# Mutating a nanobody against FtsE

The target is the bacterial cell division ATP-binding protein FtsE: MIRLFQVQKAYPGCEAALSDVSLEAGEGEFVILWGPSGAGKSTLLHLLLGAERPTQGQVWVGDRNLARISRAEMARHRRRIGVVFQDFRLLFGRSVLDNVSLALVIRGTSRRAAREEAVRWLEELGLGERLDERVERLSGGERQRVAIARALAGSPPILLADEPTSQLDAHWARKAMELFSDQTGRGAVVVLATHDPRFLQDLRHRLVRIDGGRVAEEVAG

The starting nanobody, numbered sequentially along its chain rather than by an antibody scheme, was: QVQLQESGGGLVQPGGSLRLSCAASGSISSSTPVGWYRQAPGKQREPVAISVSESLTNYAEPVKGRFTISRDNAQNKVYLQMNSLKPEDTAVYYCWLIDMARSTLSWGQGTQVTVSS

This is the structural model for those sequences.
Amino acid sequence: MIRLFQVQKAYPGCEAALSDVSLEAGEGEFVILWGPSGAGKSTLLHLLLGAERPTQGQVWVGDRNLARISRAEMARHRRRIGVVFQDFRLLFGRSVLDNVSLALVIRGTSRRAAREEAVRWLEELGLGERLDERVERLSGGERQRVAIARALAGSPPILLADEPTSQLDAHWARKAMELFSDQTGRGAVVVLATHDPRFLQDLRHRLVRIDGGRVAEEVAG
Amino acid sequence: QVQLQESGGGLVQPGGSLRLSCAASGSISSSTPVGWYRQAPGKQREPVAISVSESLTNYAEPVKGRFTISRDNAQNKVYLQMNSLKPEDTAVYYCWLIDMARSTLSWGQGTQVTVSS
């Protein structure tokens, strides 16, 4: 279960990116963050990842306040999270296969098992013939599919995604949506920022509109 | 902001039919997501039907096979054909669409549907 309690996040010289945000999501929930560019969606995801700390309020994952856990516990927290970054953050100079398999190795998977699982995910995303290619040689859409494979690898209990289908054609966007939804069927919590209306087709998805750094509207799934 | 106005609600006997209409003040294209929600007394608003595009629709389980969402983009209207109505379908029905210019959901004011013998 993830929870934000009256969260504020302000950056020096700027209006607060988030103001008085409270949000909860439990296992098996799919939460779509919707709203204008700059409304605070990426900031909210970064707080859940533990990459940033709130200026006020609390961020909880399970029974743990992220402000009160050790650095070692924070590292374990991040290893339980699959993340699709808006800028992908792929390891340039490394192969497609390495980008996915290394994420599994960091989580404690043996190198052999990590490579086998990475291949399966990359095949699901249509990259089975591109395993040895360097990621900088890929198109934006192909890079986005690598980032999705990396996030799903290891079936993490928490998935955070920032515009994960923005560069995908309709075929791959639908496939990605199915893969994320399958993870909620396995008990994962998904928090996903998007403007892709095809995510609305699954009526089980919960819609949370963020505007001006605040929760402006919630629509149950 | 796009304005929405529902009509076509009313009192109907179980097994009857109603067709709800929703007029939009702005353009509806083939790719504009539109849908219907409902709220029964004492309950939260719940989804009924969505048309993400003309070819991509979905329905809540209690209404699947009985309700059909459609649209007339030339007239900026969205419809909900409700057949085989049950007392459990009694609710205020709201249409909605995505206002792409503002990145917001636009809601209608709602129309009452009452299914009672």
């Amino acid at each position: 279960m993830i929870r934000l309690f009256q969260v504020q996040k302000a950056y020096p010289g700027c209006e607060a990116a988030l103001s008085d945000v409270s949000l909860e999501a439990g296992e098996g929930e799919f939460v779509i963050l919707w709203g204008p560019s700059g409304a605070g969606k990426s900031t909210l995801l970064h707080l859940l990842l533990g990459a940033e700390r709130p200026t006020q309020g609390q961020v909880w994952v399970g029974d743990r306040n992220l402000a009160r856990i050790s650095r070692a516990e924070m590292a374990r927290h991040r290893r339980r999270i699959g993340v699709v970054f808006q800028d992908f953050r792929l390891l340039f100079g490394r192969s497609v296969l390495d980008n996915v398999s290394l994420a599994l190795v960091i989580r404690g998977t043996s190198r052999r098992a990590a490579r086998e699982e990475a291949v399966r995910w990359l095949e699901e995303l249509g990259l089975g013939e591109r395993l040895d290619e360097r990621v900088e040689r890929l198109s934006g859409g192909e890079r986005q599919r690598v980032a999705i494979a990396r996030a799903l690898a290891g079936s993490p209990p928490i998935l955070l995604a920032d515009e994960p289908t923005s560069q995908l054609d309709a075929h791959w966007a639908r496939k990605a949506m199915e893969l994320f939804s399958d993870q909620t069927g396995r008990g994962a919590v998904v928090v996903l920022a998007t403007h892709d209306p095809r995510f609305l087709q699954d009526l089980r998805h919960r819609l949370v509109r963020i505007d001006g750094g605040r929760v402006a509207e919630e629509v149950a799934g | 902001q796009v304005q929405l106005q529902e009509s076509g609600g009313g009192l109907v006997q179980p097994g009857g039919s109603l067709r709800l209409s929703c007029a939009a003040s702005g353009s509806i294209s083939s790719s504009t997501p539109v849908g219907w929600y409902r709220q029964a007394p004492g309950k939260q608003r719940e989804p009924v039907a969505i048309s993400v595009s003309e070819s991509l629709t979905n329905y809540a389980e209690p209404v699947k096979g009985r309700f059909t969402i459609s649209r007339d983009n030339a007239q900026n209207k969205v419809y909900l054909q409700m057949n085989s109505l049950k007392p459990e379908d009694t609710a205020v029905y709201y249409c909605w669409l995505i206002d792409m210019a503002r990145s917001t959901l636009s809601w209608g004011q709602g129309t009452q549907v009452t299914v009672s013998s």

All the structures and outcomes here are computed predictions, and none has been tested by experiment.

1. The first step made V52→I and L56→I in the nanobody's CDR2, and predicted binding was reduced. V52 had rested against P197 and Q201 on an FtsE helix, with L56 also against Q201. The variant could not be placed reliably, so its contacts are unknown. Extra bulk at 52 or a branch nearer the backbone at 56 may have spoiled the fit. The starting design remained the running best.

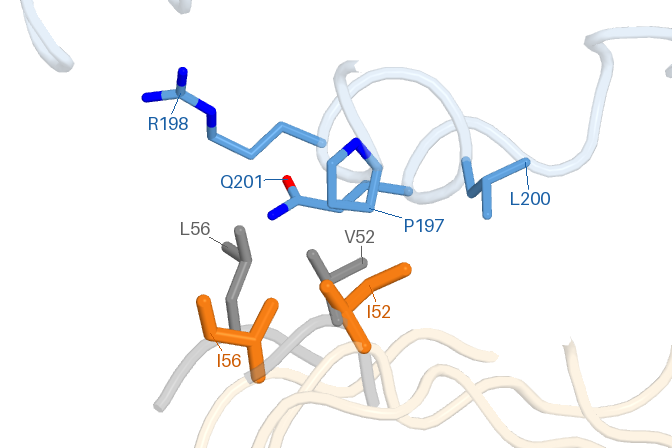
V52→I and L56→I near FtsE P197, R198, L200 and Q201, with old side chains in gray, new ones in orange and target residues in blue. Dashes in these pictures mark polar contacts in a single prediction; the description keeps to bonds found in a majority of the models.

2. I50→Y and Y59→W, also in CDR2, gave a far poorer predicted binder and were dropped. I50 had packed against the target's L200 and L203, while Y59 only grazed L203. No dependable structure emerged. Both replacements are larger, and crowding at the closely packed position 50 is one plausible cause.

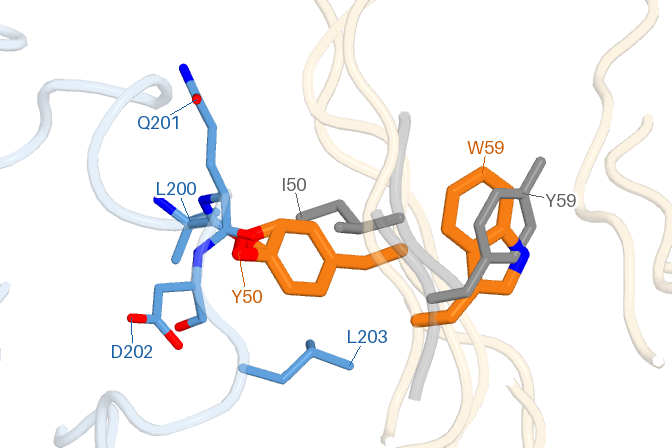
I50→Y and Y59→W beside FtsE L200, Q201, D202 and L203.

3. With L105→S in CDR3, predicted binding was essentially unchanged. Leucine had leaned on FtsE L207, whereas serine touched W34 and hydrogen-bonded to E217. Elsewhere the nanobody's N58 and W107 gained packing, while V52 lost the target's Q201 and I98 lost its L200. The gains and losses apparently balanced, and the running best kept leucine.

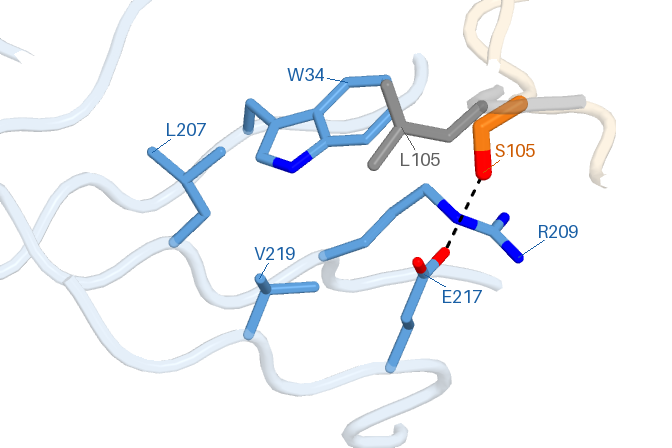
L105→S among FtsE W34, L207, R209, E217 and V219.

4. The CDR3 pair T104→A and L105→Q was predicted to destabilize the complex severely and was discarded. T104 had lain against FtsE R209 and L105 against L207, but the variant's position was too uncertain to read. Since serine had been tolerated at 105, polarity alone seems an unlikely cause. Glutamine's length or the trimming of T104 may have mattered.

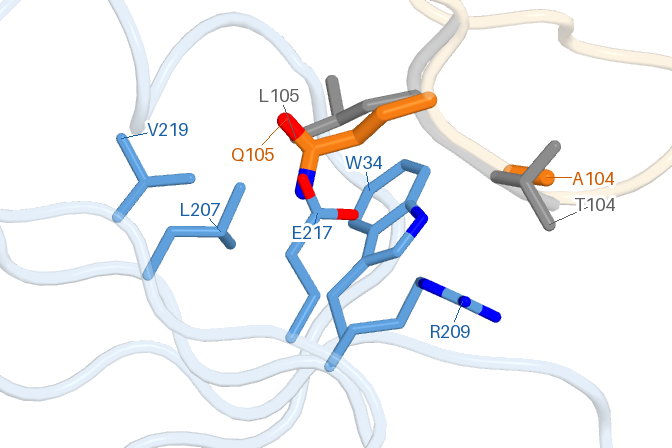
T104→A and L105→Q laid onto the earlier design's pose, near FtsE W34, L207, R209 and E217.

5. Y59→L in CDR2 improved predicted binding and became the running best. Like tyrosine, leucine only brushed FtsE L203, so its own contacts do not explain the gain. The differences lay elsewhere: CDR3's M100 settled against the target's W34, H195 and L200, while I50 drew away from L200. The smaller side chain may have let the nanobody sit a little differently.

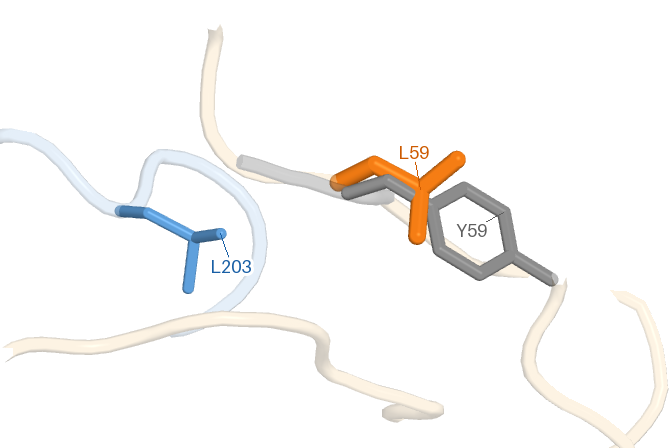
Y59→L next to FtsE L203.

6. Combining L59→F with T104→A ranked lower, and neither was kept. Position 59 still hardly met FtsE L203. T104 by now only skimmed the target's W34, and alanine skimmed W34 and R209. More telling, M100 lost FtsE H195 and L200, and V52 lost L200 as I50 regained it. This partly reversed the previous step's rearrangement, perhaps because an aromatic ring was back at 59.

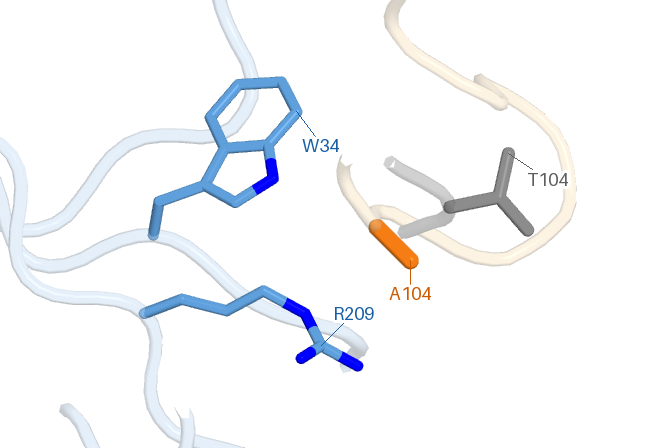
T104→A near FtsE W34 and R209.

7. M100→F, made alone in CDR3, was predicted to be very harmful, so the running best stood. Methionine had nestled among FtsE W34, H195, P197 and L200, and the phenylalanine variant found no trustworthy placement. A flexible chain can bend into spaces that exclude a rigid ring, which may have been the difficulty with the surrounding nanobody residues as they were.

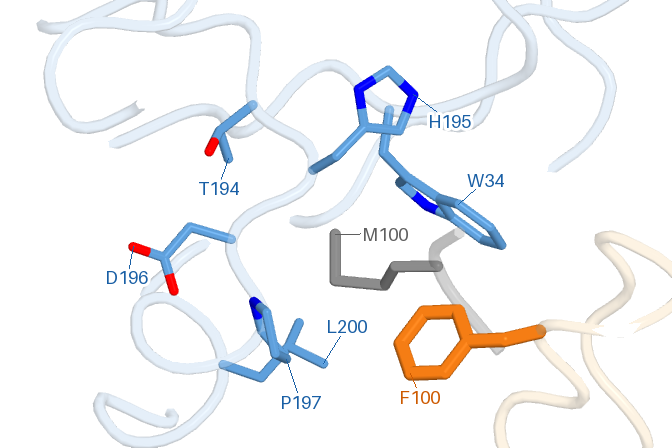
M100→F laid onto the earlier design's pose, among FtsE W34, H195, P197 and L200.

8. Next came V52→D in CDR2 and L105→R in CDR3, which sharply reduced predicted binding and were set aside. In the running best, V52 covered FtsE P197, L200 and Q201, and L105 lay against W34 and E217. Arginine might have paired with E217, but no reliable complex was obtained. Burying aspartate against proline and leucine would be costly, as might bringing arginine near the target's R209.

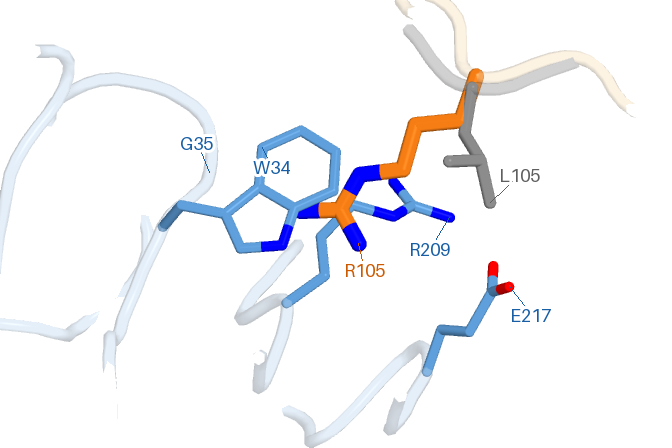
L105→R laid onto the earlier design's pose, near FtsE W34, G35, R209 and E217.

9. I50→L in CDR2 and I98→P in CDR3 ranked far lower and were not carried forward. Leucine kept isoleucine's contacts with FtsE Q201 and L203, and proline kept W34 and L200 while adding P197. Despite some gains elsewhere, V52 came off the target's P197 and L200, and L56 came off Q201. Proline restricts the backbone and removes an NH group, so it may have shifted the loops, though leucine could share responsibility.

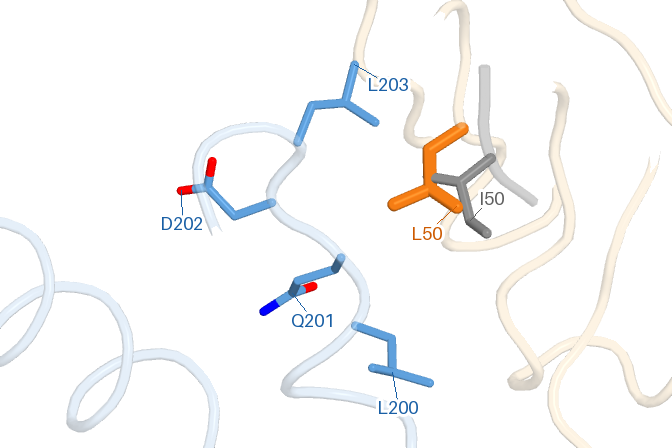
I50→L beside FtsE L200, Q201, D202 and L203.

10. This step combined P33→V in CDR1, S55→D in CDR2 and M100→F in CDR3. The trio was predicted to stabilize the complex and became the running best. Valine kept proline's contact with FtsE L200 but gave up P197, and phenylalanine lay on H195, P197 and L200 without methionine's contact to W34. Neither residue at 55 held onto the target. L56 gained FtsE R198, and I50 replaced V52 against L200. Because F100 had fared badly alone, one of its companions presumably accommodated it, most plausibly V33, which shared the same patch.

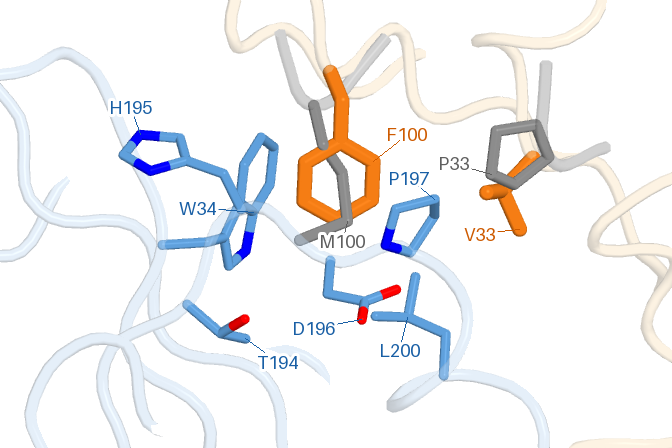
P33→V and M100→F around FtsE W34, H195, P197 and L200.

11. L56→F with L59→V made a poorer predicted binder, leaving the running best in place. L56 had packed against FtsE R198 and Q201, but phenylalanine kept only a glancing touch on Q201, and the nanobody's N58 also stopped packing there. Position 59 remained at the fringe of the target's L203. The ring seems to have followed the helix surface less well than leucine, although V59 may have contributed.

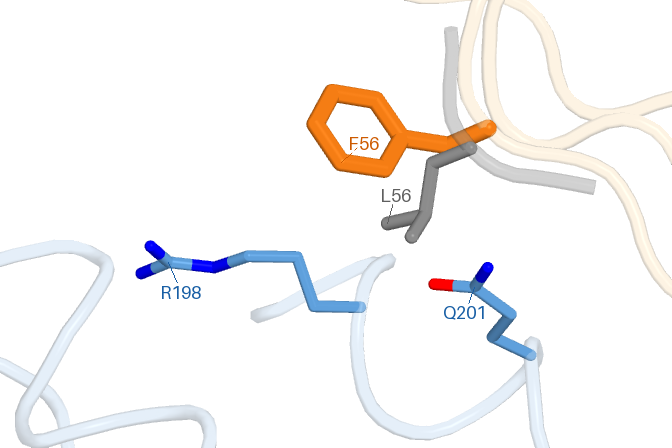
L56→F near FtsE R198 and Q201.

12. Predicted binding was greatly reduced by N58→D and L59→M in CDR2 together with S103→P in CDR3, and all were dropped. N58 had hydrogen-bonded to the backbone of FtsE Q201, and L59 had grazed L203. S103 had rested on the target's G35 and P36 and used its own backbone to hydrogen-bond to R209. The variant gave no credible structure. Aspartate cannot donate a hydrogen bond as asparagine does, and proline constrains the loop, so either could have broken an anchor.

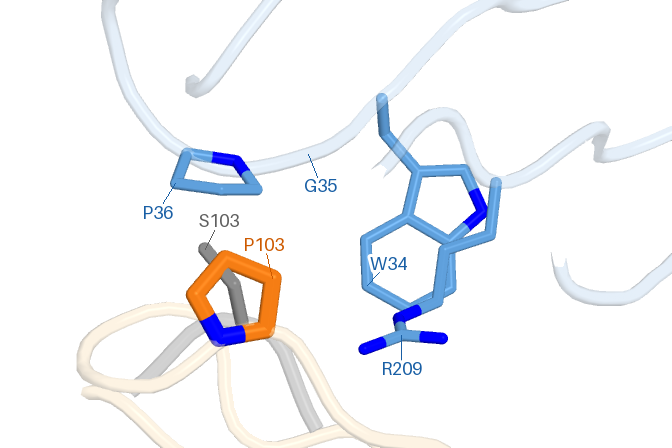
S103→P near FtsE W34, G35, P36 and R209.

13. I50→V and T57→L in CDR2 ranked higher and became the running best. The shorter valine still met FtsE Q201 and L203 but released L200, which V52 now picked up. Position 57 went from scarcely touching the target's Q201 to hydrogen-bonding with it through the nanobody backbone. Since that bond did not use leucine's side chain, a closer seating of CDR2 is a plausible explanation.

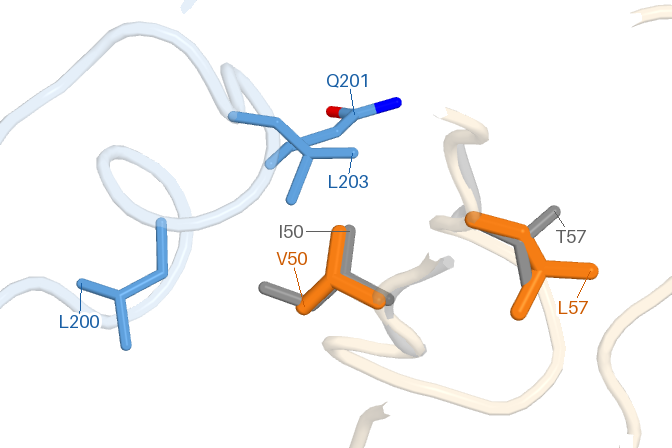
I50→V and T57→L beside FtsE L200, Q201 and L203.

14. V33→P restored the original CDR1 residue and was predicted to destabilize the complex badly, so valine stayed. V33 had packed on FtsE L200, and without it the nanobody could not be positioned with any certainty. Proline had been acceptable alongside M100, but here, as in step 7, it fared poorly alongside F100, even with D55 present. This suggests that the ring depended on valine at 33 for room or for a suitable backbone shape.

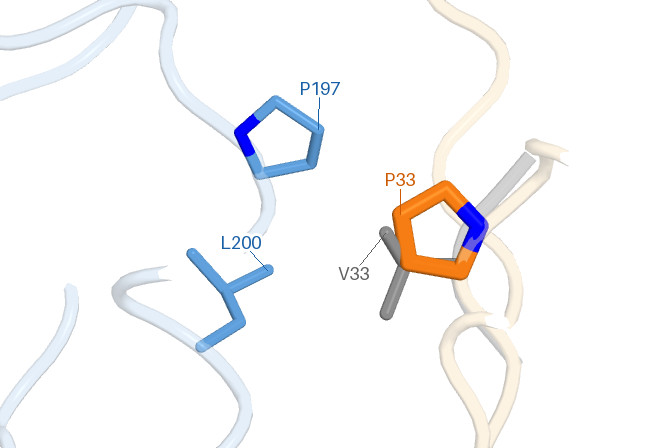
V33→P laid onto the earlier design's pose, next to FtsE P197 and L200.

15. S53→T and E54→P were predicted to be harmless, but offered no clear gain and were not adopted. These CDR2 positions had no lasting contact with the target before or after, which probably explains why even proline was tolerated. The nanobody's W96 picked up FtsE L200 with little effect on the ranking.

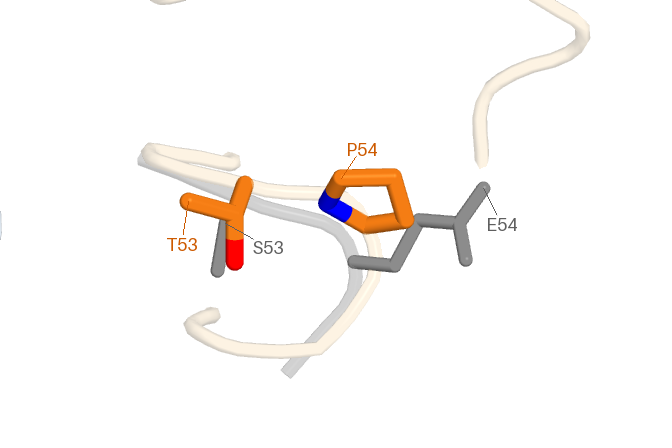
S53→T and E54→P, with no FtsE residue close enough to be drawn.

16. The CDR3 mutations F100→M and S103→Y reduced predicted binding, and the running best was retained. Methionine kept FtsE H195 and P197 but not L200. Tyrosine added the target's W34 and H195 to serine's G35 and P36, yet the backbone hydrogen bond to R209 disappeared and L105 lost W34. Tyrosine's wider reach apparently did not repay these losses, though the two mutations' effects cannot be separated.

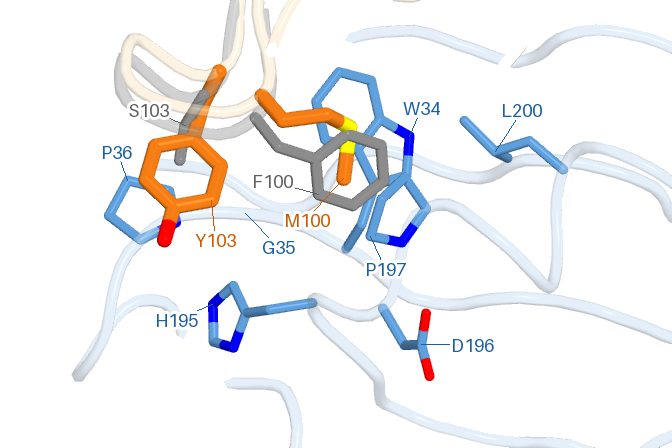
F100→M and S103→Y among FtsE W34, G35, P36, H195, P197 and L200.

17. S103→A with L105→Y in CDR3 gave a much poorer predicted binder and was rejected. Alanine preserved the packing on FtsE G35 and P36 and the backbone bond to R209. Tyrosine kept W34 but exchanged E217 for R209. Farther off, F100 gained the target's D196, and the framework's P47 lost G221. The bulky ring may have tilted the nanobody, but these modest changes do not fully explain so large a drop.

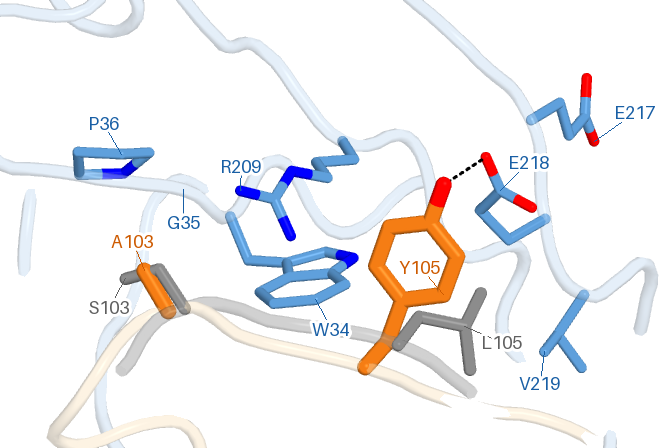
S103→A and L105→Y near FtsE W34, G35, P36, R209 and E217.

18. L57→T in CDR2 left predicted binding about the same, and the running best kept leucine. Threonine made the same backbone hydrogen bond to FtsE Q201, so the side chain seemed to matter little. By inference, I50→V supplied most of the gain in step 13.

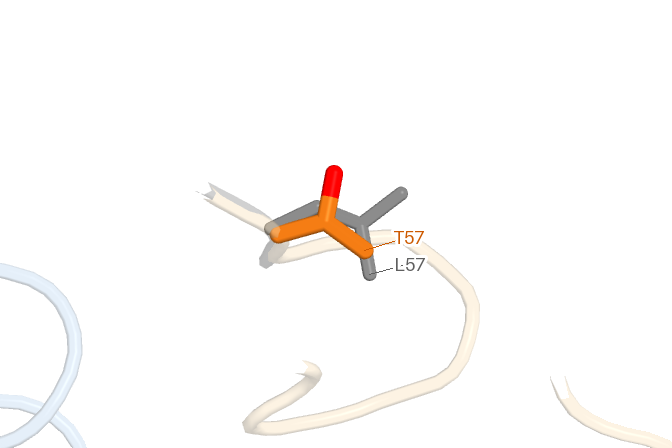
L57→T, with no FtsE residue near enough to be shown.

The best design overall came from step 13. It carried P33→V, I50→V, S55→D, T57→L, Y59→L and M100→F, ranked far higher than the start, and had a confidently predicted interface.

Its sequence was: QVQLQESGGGLVQPGGSLRLSCAASGSISSSTVVGWYRQAPGKQREPVAVSVSEDLLNLAEPVKGRFTISRDNAQNKVYLQMNSLKPEDTAVYYCWLIDFARSTLSWGQGTQVTVSS

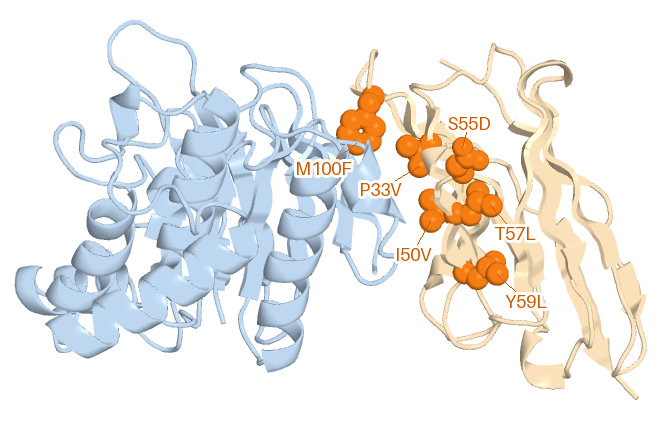
The whole final complex, with FtsE in pale blue, the nanobody in pale orange and side chains that differ from the start as orange spheres.

For this target, the predictions favor closely fitted hydrophobic side chains around FtsE's P197 to L203 stretch. The nanobody's V33, V52 and F100 covered the target's L200, with V50 against Q201 and L203, and L56 against R198 and Q201. Valine was preferred at 50, and phenylalanine at 100 was favored only with valine at 33. N58 and the backbone of residue 57 supplied hydrogen bonds to FtsE Q201. Leucine did best at 59 despite hardly touching the target.

Along the neighboring FtsE strands and loops, the predictions favor I98 against W34, a small residue at 103 that keeps the backbone bond to R209, and leucine at 105 against W34 and E217, with serine tolerated on the starting design. The framework completed the interface, with Y37 and W107 on the target's V219, Y37 hydrogen-bonded to the A220 backbone, and P47 on L203 and G221. Positions 53, 54 and 57 appeared forgiving.

The clearest thing to avoid is P33 together with F100. The predictions also lean against aromatic rings at 50, 56, 59 and 103, isoleucine at 52 and 56, aspartate at 52 and 58, proline at 98 and 103, and long or bulky replacements at 105, although most of these were tried only alongside other mutations.